Student: The target is large ribosomal subunit protein uL23 from Picrophilus torridus: MDYIISPIVTEKTTLMMEKENKITFLVNRKATKEAIKNEVEARFNVKVAKVNMMIAKNGKKAIVTLAKDFSAEEVGGRMGIF

The starting antibody Fv, numbered sequentially along each chain, is: VH: QVQLQQPGTDLVKPGASVKLSCKASGYIFTLYYMHWVKQRPGQGLEWIGNIYAGSGSTNQNEKFKNKATLTVDKSSSTAYMHLSSLTSEDSAVYYCAIQDLRSAYWGQGTTLTVSS VL: DIVMTQSQKFMSTSVGDRVSVTCKASQNVGKLVAWYQQKPGQSPKALIYSASKRFSGVPDRFTGSGSGTDFTLTISDVQSEDLTEYFCEQKLNMRLTFGGGTKLEIK

Tutor: Every structure and effect here is computed rather than measured, with outcomes drawn from comparing predicted interfaces.

Student: In the first round, H:Y32 in heavy-chain CDR-H1 rests against the target's R78. True or false: H:Y32->A would boost predicted affinity.

Tutor: True, it rises sharply, and this becomes the working design. The alanine touches the target's M79, H:Y33 gains a backbone hydrogen bond with M79 and contact with I81, and H:S55 bonds to the backbone of I5. Removing the ring probably lets the loop settle closer.

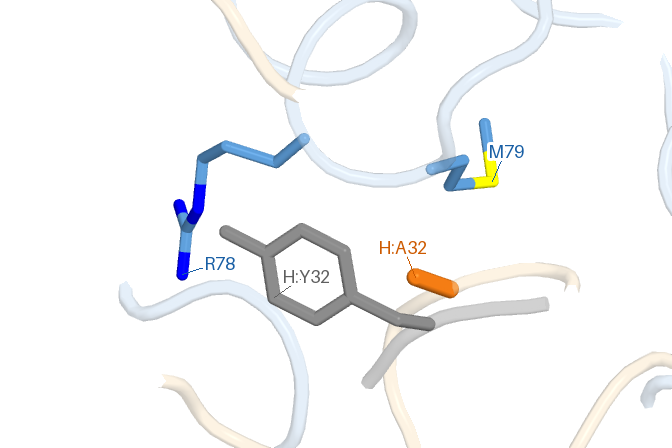
H:Y32->A beside R78 and M79, with the old binder overlaid on the new pose, the old side chain gray, the new orange and target residues blue. The close-ups each come from a single predicted structure, whose polar contacts are dashed; the description keeps to bonds found in a majority of the models.

Student: Next come H:I28->T, H:Y52->D and L:N93->D together. H:I28 has no steady contact, H:Y52 in CDR-H2 touches the target's S6, P7 and M79, and light-chain L:N93 in CDR-L3 pairs backbones with V9. Is predicted binding tighter, looser or the same?

Tutor: Much looser, and the model cannot place the binder reliably. Swapping a ring for a charge beside P7 and M79 could be costly, but no single change can be blamed.

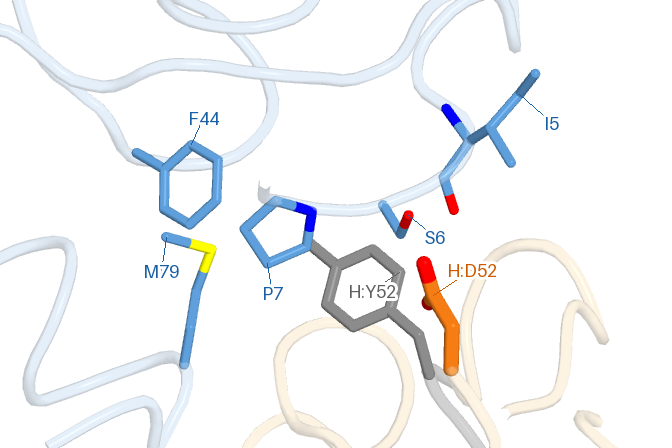
H:Y52->D overlaid on the earlier pose, near I5, S6, P7, F44 and M79.

Student: H:Q99 in CDR-H3 hydrogen-bonds to the backbone of the target's F82. Does H:Q99->N make the modelled binder stickier?

Tutor: No, far less sticky. The asparagine only grazes G77 through G80 and F82, and H:Y33 loses I81. In this setting, the shorter amide apparently cannot reach its partner.

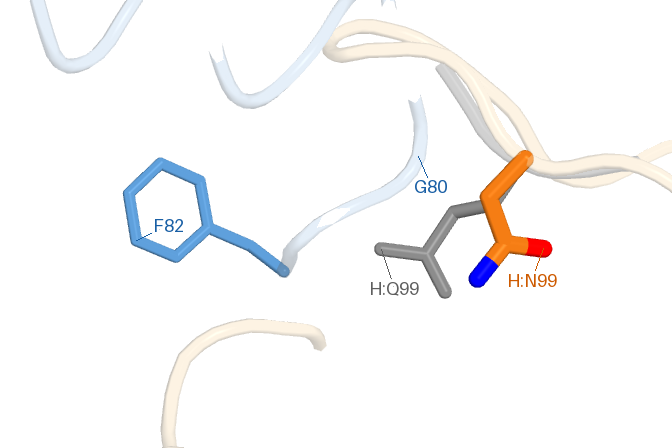
H:Q99->N near G80 and F82.

Student: H:L31 in CDR-H1 lies against the target's R43 and F44. Would H:L31->F be expected to bind less well than the working design?

Tutor: Yes, less well. The ring keeps both contacts and adds R78, so the contacts alone don't explain the loss.

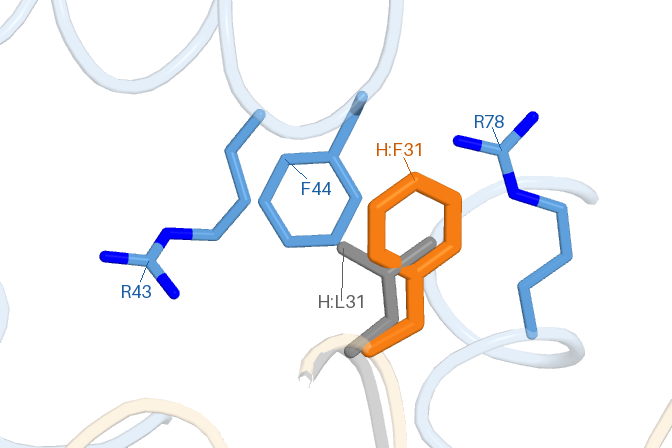
H:L31->F among R43, F44 and R78.

Student: The framework residue L:Y49 just brushes the target's F82. True or false: L:Y49->W would raise predicted affinity.

Tutor: False; it falls steeply. Tryptophan does pack against F82, but its larger ring system may crowd the site.

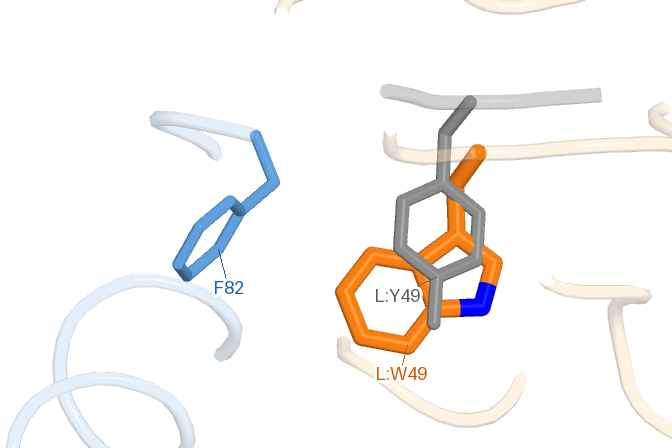
L:Y49->W beside F82.

Student: What is the predicted verdict on L:Y49->K, replacing that same light touch on F82: tighter, looser or the same?

Tutor: Looser. Lysine also only skims F82, and a flexible, charged chain is probably a poor substitute for a ring there.

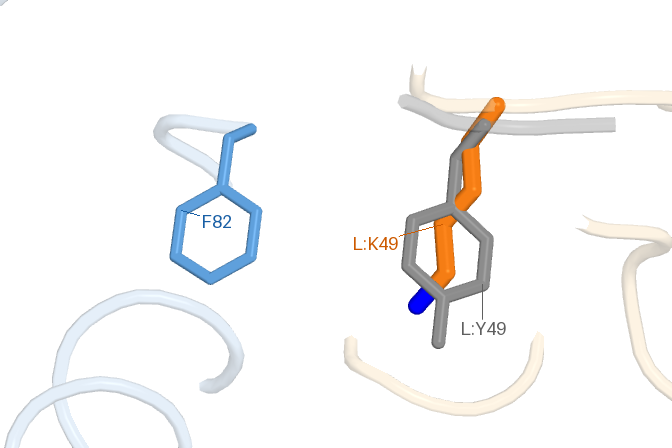
L:Y49->K beside F82.

Student: H:Y33 in CDR-H1 contacts the target's P7 and I81 and pairs backbones with M79. Does H:Y33->W make the binder stickier in the model?

Tutor: No, much less sticky, with no dependable pose. Tryptophan may be too bulky where the two backbones approach so closely.

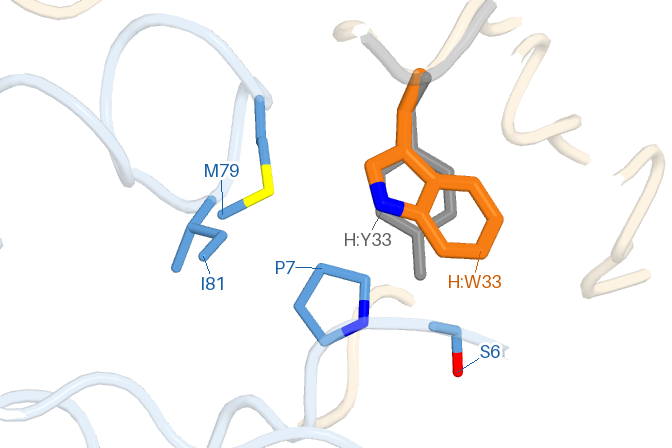
H:Y33->W near S6, P7, M79 and I81.

Student: H:S55 in CDR-H2 touches the target's I5 and bonds to its backbone. Would H:S55->I be predicted to bind less well?

Tutor: Yes, far less well, and the pose becomes uncertain. Isoleucine has no hydroxyl for that bond, and its branching may obstruct the approach.

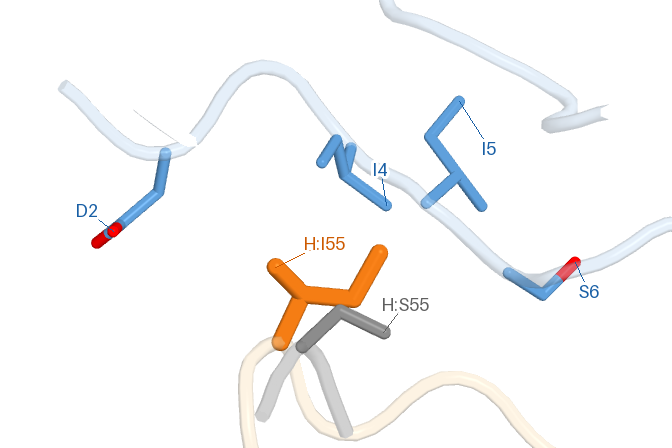
H:S55->I overlaid on the earlier pose, near D2, I4, I5 and S6.

Student: Now H:Y33->I, H:Q99->N and H:D100->Y come together. H:Y33 meets P7, M79 and I81, H:Q99 bonds to F82, and H:D100 in CDR-H3 grazes the target's G77. True or false: predicted affinity increases.

Tutor: True, and all three enter the working design. H:I33 keeps P7 and the M79 bond, H:N99 touches G80 and bonds to the F82 backbone, and H:Y100 lies against R78. H:L101 gains a backbone bond with G77, and L:Y49 now packs against F82. H:Q99->N hurt on its own, so its companions may reposition the loop, though their shares cannot be separated.

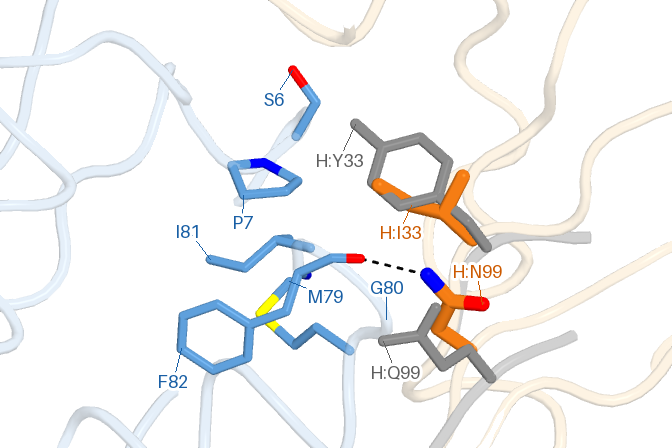
H:Y33->I and H:Q99->N with S6, P7, M79, G80, I81 and F82.

Student: With L:Y49 now resting on F82, is L:Y49->F modelled as tighter, looser or the same?

Tutor: About the same, so tyrosine stays. Phenylalanine keeps the contact, suggesting that a ring of this size matters more than the hydroxyl.

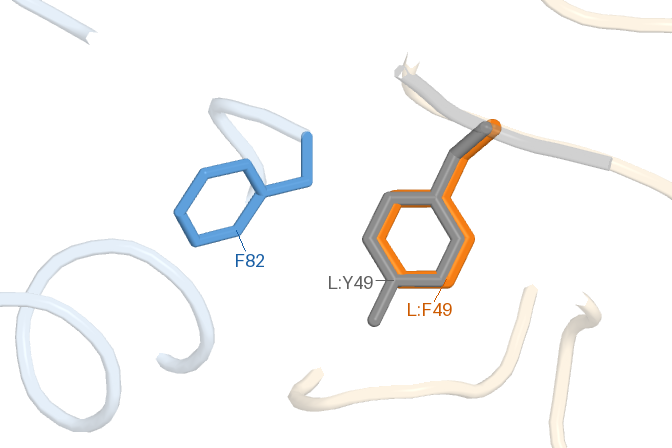
L:Y49->F beside F82.

Student: H:S57 in CDR-H2 touches the target's I5. Should we expect H:S57->I to make the binder stickier?

Tutor: No, it is predicted to be less sticky. The I5 contact persists and H:N99 packs against F82, but L:M94 loses I81. The extra bulk may shift the fit.

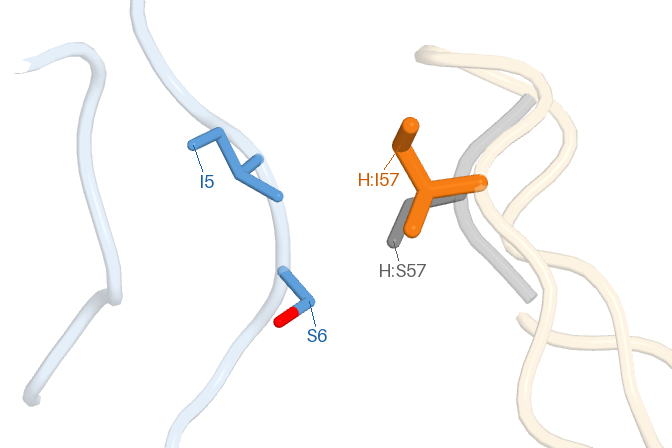
H:S57->I near I5 and S6.

Student: Consider H:L31->V, H:S55->N and H:N99->D. H:L31 touches R43 and F44, while the other two bond to the backbones of I5 and F82. Would this variant bind less well in the prediction?

Tutor: Yes, far less well. H:V31 touches F44 and R78, and H:N55 bonds to the I4 and I5 backbones, but H:D99 loses the F82 bond. Aspartate lacks the amide's hydrogen-bond donor, a plausible cause that this round doesn't isolate.

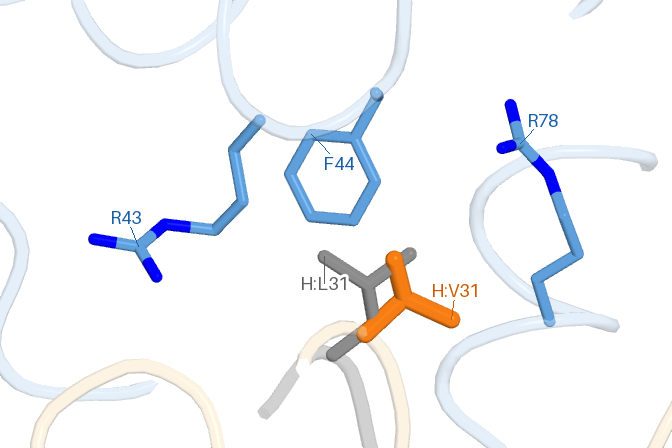
H:L31->V among R43, F44 and R78.

Student: L:L96 in CDR-L3 has no steady target contact. True or false: L:L96->P would lift computed affinity.

Tutor: False; it drops. Proline makes no steady contact either, but L:Y49 loses its packing on F82. Constraining this loop may disturb nearby residues.

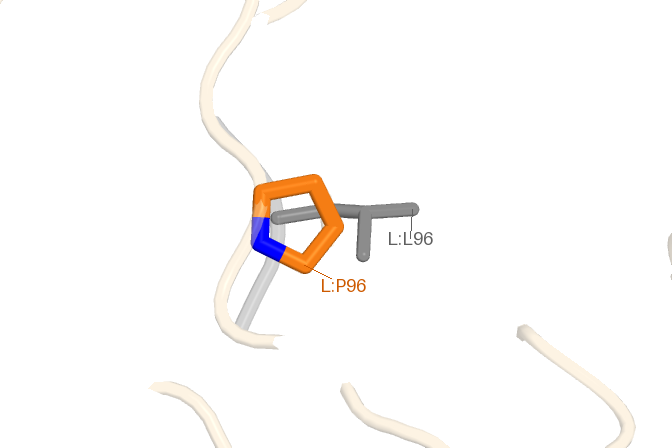
L:L96->P, with no target residue near enough to draw.

Student: H:L101 in CDR-H3 touches R78 and pairs backbones with G77. What is the predicted verdict on H:L101->G?

Tutor: About the same binding, so leucine stays. Glycine gives up R78 but keeps the G77 bond, so the backbone seems to do the useful work.

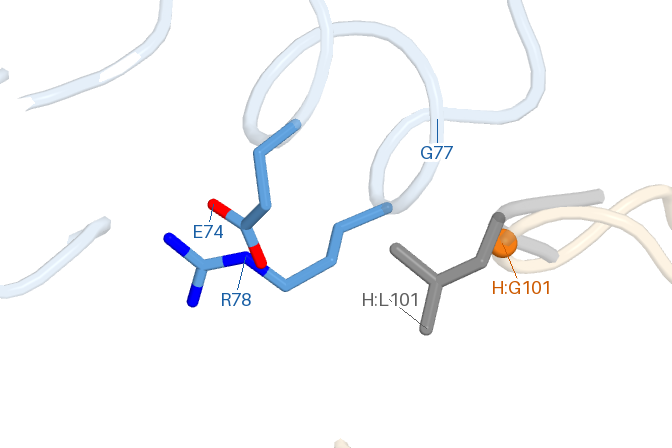
H:L101->G near E74, G77 and R78.

Student: Next are H:A32->Y, H:Y100->F and L:N28->A. H:A32 touches M79, H:Y100 touches R78, and L:N28 in CDR-L1 brushes the target's E11. Is the modelled binder stickier?

Tutor: No, far less sticky. H:Y32 returns to R78, H:I33 loses its M79 bond, H:F100 only grazes G77, and L:A28 has no steady contact. This fits the first round's case against a ring at H:32, though the other changes may contribute.

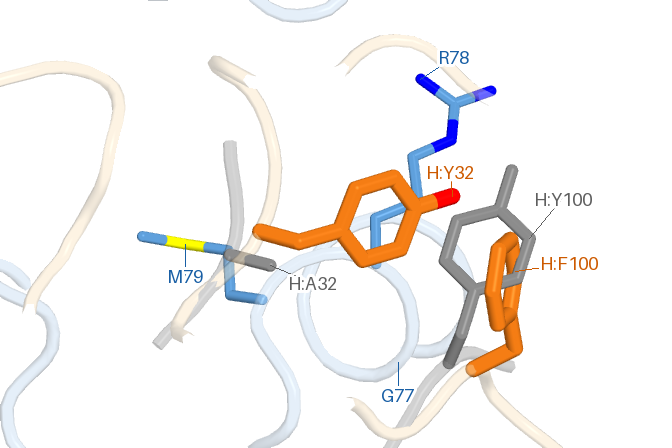
H:A32->Y and H:Y100->F near G77, R78 and M79.

Student: Take H:Y52->T, H:Y100->K and H:L101->F. H:Y52 contacts I5 and M79, the other two touch R78, and H:L101 also bonds to G77. Is this expected to bind less well?

Tutor: Yes, far less well. H:F101 keeps its contacts and adds E74, but H:T52 and H:K100 hardly reach the target, and L:K53 loses a salt bridge with the target's E18. Losing two rings and putting a positive charge near R78 could each hurt.

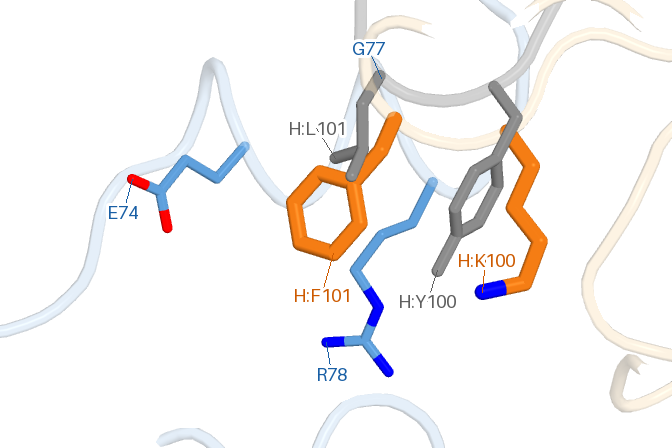
H:L101->F and H:Y100->K near E74, G77 and R78.

Student: Back to H:L101, with its R78 contact and G77 bond. True or false: H:L101->T would boost predicted affinity.

Tutor: False; it stays about level, and leucine remains. Like glycine, threonine keeps only the backbone bond, which again seems sufficient.

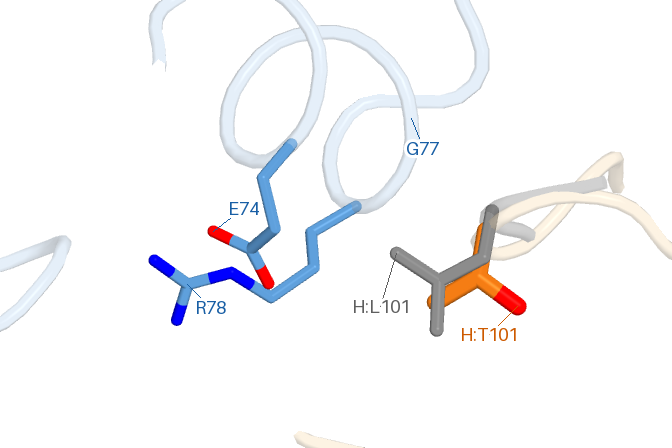
H:L101->T near E74, G77 and R78.

Student: H:L31 still lies against R43 and F44. Is H:L31->D predicted to be tighter, looser or the same?

Tutor: Tighter, and it joins the working design. Aspartate touches F44 and forms a salt bridge with R78, although H:A32 loses M79 and L:M94 loses I81. Phenylalanine also reached R78 and did worse, so the complementary charge is the likely benefit.

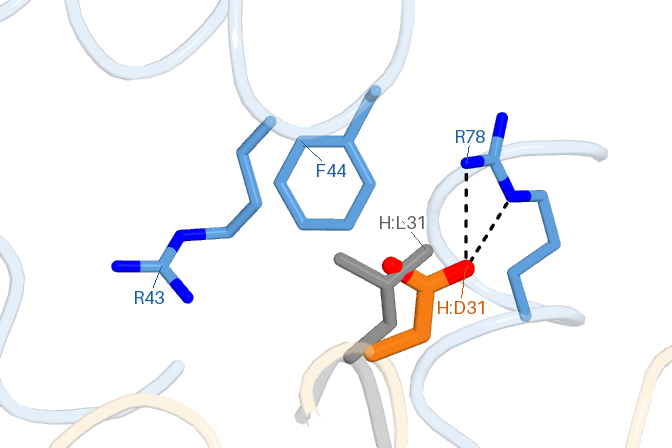
H:L31->D among R43, F44 and R78.

Student: Which design comes out best overall?

Tutor: The one carrying H:L31->D, H:Y32->A, H:Y33->I, H:Q99->N and H:D100->Y. Its pose is confidently modelled, and its predicted binding is far better than the start's: VH: QVQLQQPGTDLVKPGASVKLSCKASGYIFTDAIMHWVKQRPGQGLEWIGNIYAGSGSTNQNEKFKNKATLTVDKSSSTAYMHLSSLTSEDSAVYYCAINYLRSAYWGQGTTLTVSS VL: DIVMTQSQKFMSTSVGDRVSVTCKASQNVGKLVAWYQQKPGQSPKALIYSASKRFSGVPDRFTGSGSGTDFTLTISDVQSEDLTEYFCEQKLNMRLTFGGGTKLEIK

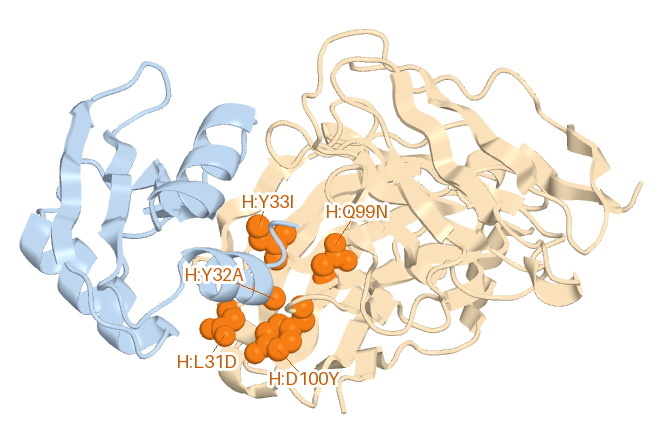
The final complex, with the target pale blue, the binder pale orange and the changed side chains as orange spheres.

Student: So what does this target want from a binder?

Tutor: The predictions favor a close fit along the target's G77 to F82, with backbone bonds from H:101 to G77 and H:33 to M79, and an amide at H:99 bonding to F82. Which amide works depends on its neighbors. They favor a small residue at H:32, aspartate at H:31 to pair with R78, and tyrosine or phenylalanine at L:49 against F82. The serines at H:55 and H:57 suit I5, while the side chain at H:101 has some latitude.

The best model also keeps H:I33 on P7, tyrosines at H:52 and H:100 on M79 and R78, and CDR-L3 along V9 and T10. Salt bridges join L:K53 to E18 and H:K74 to D2.

The predictions argue against tryptophan at H:33 or L:49, lysine at L:49, phenylalanine at H:31, isoleucine at H:55 or H:57, and proline at L:96. On this surface, added bulk often costs more than it brings.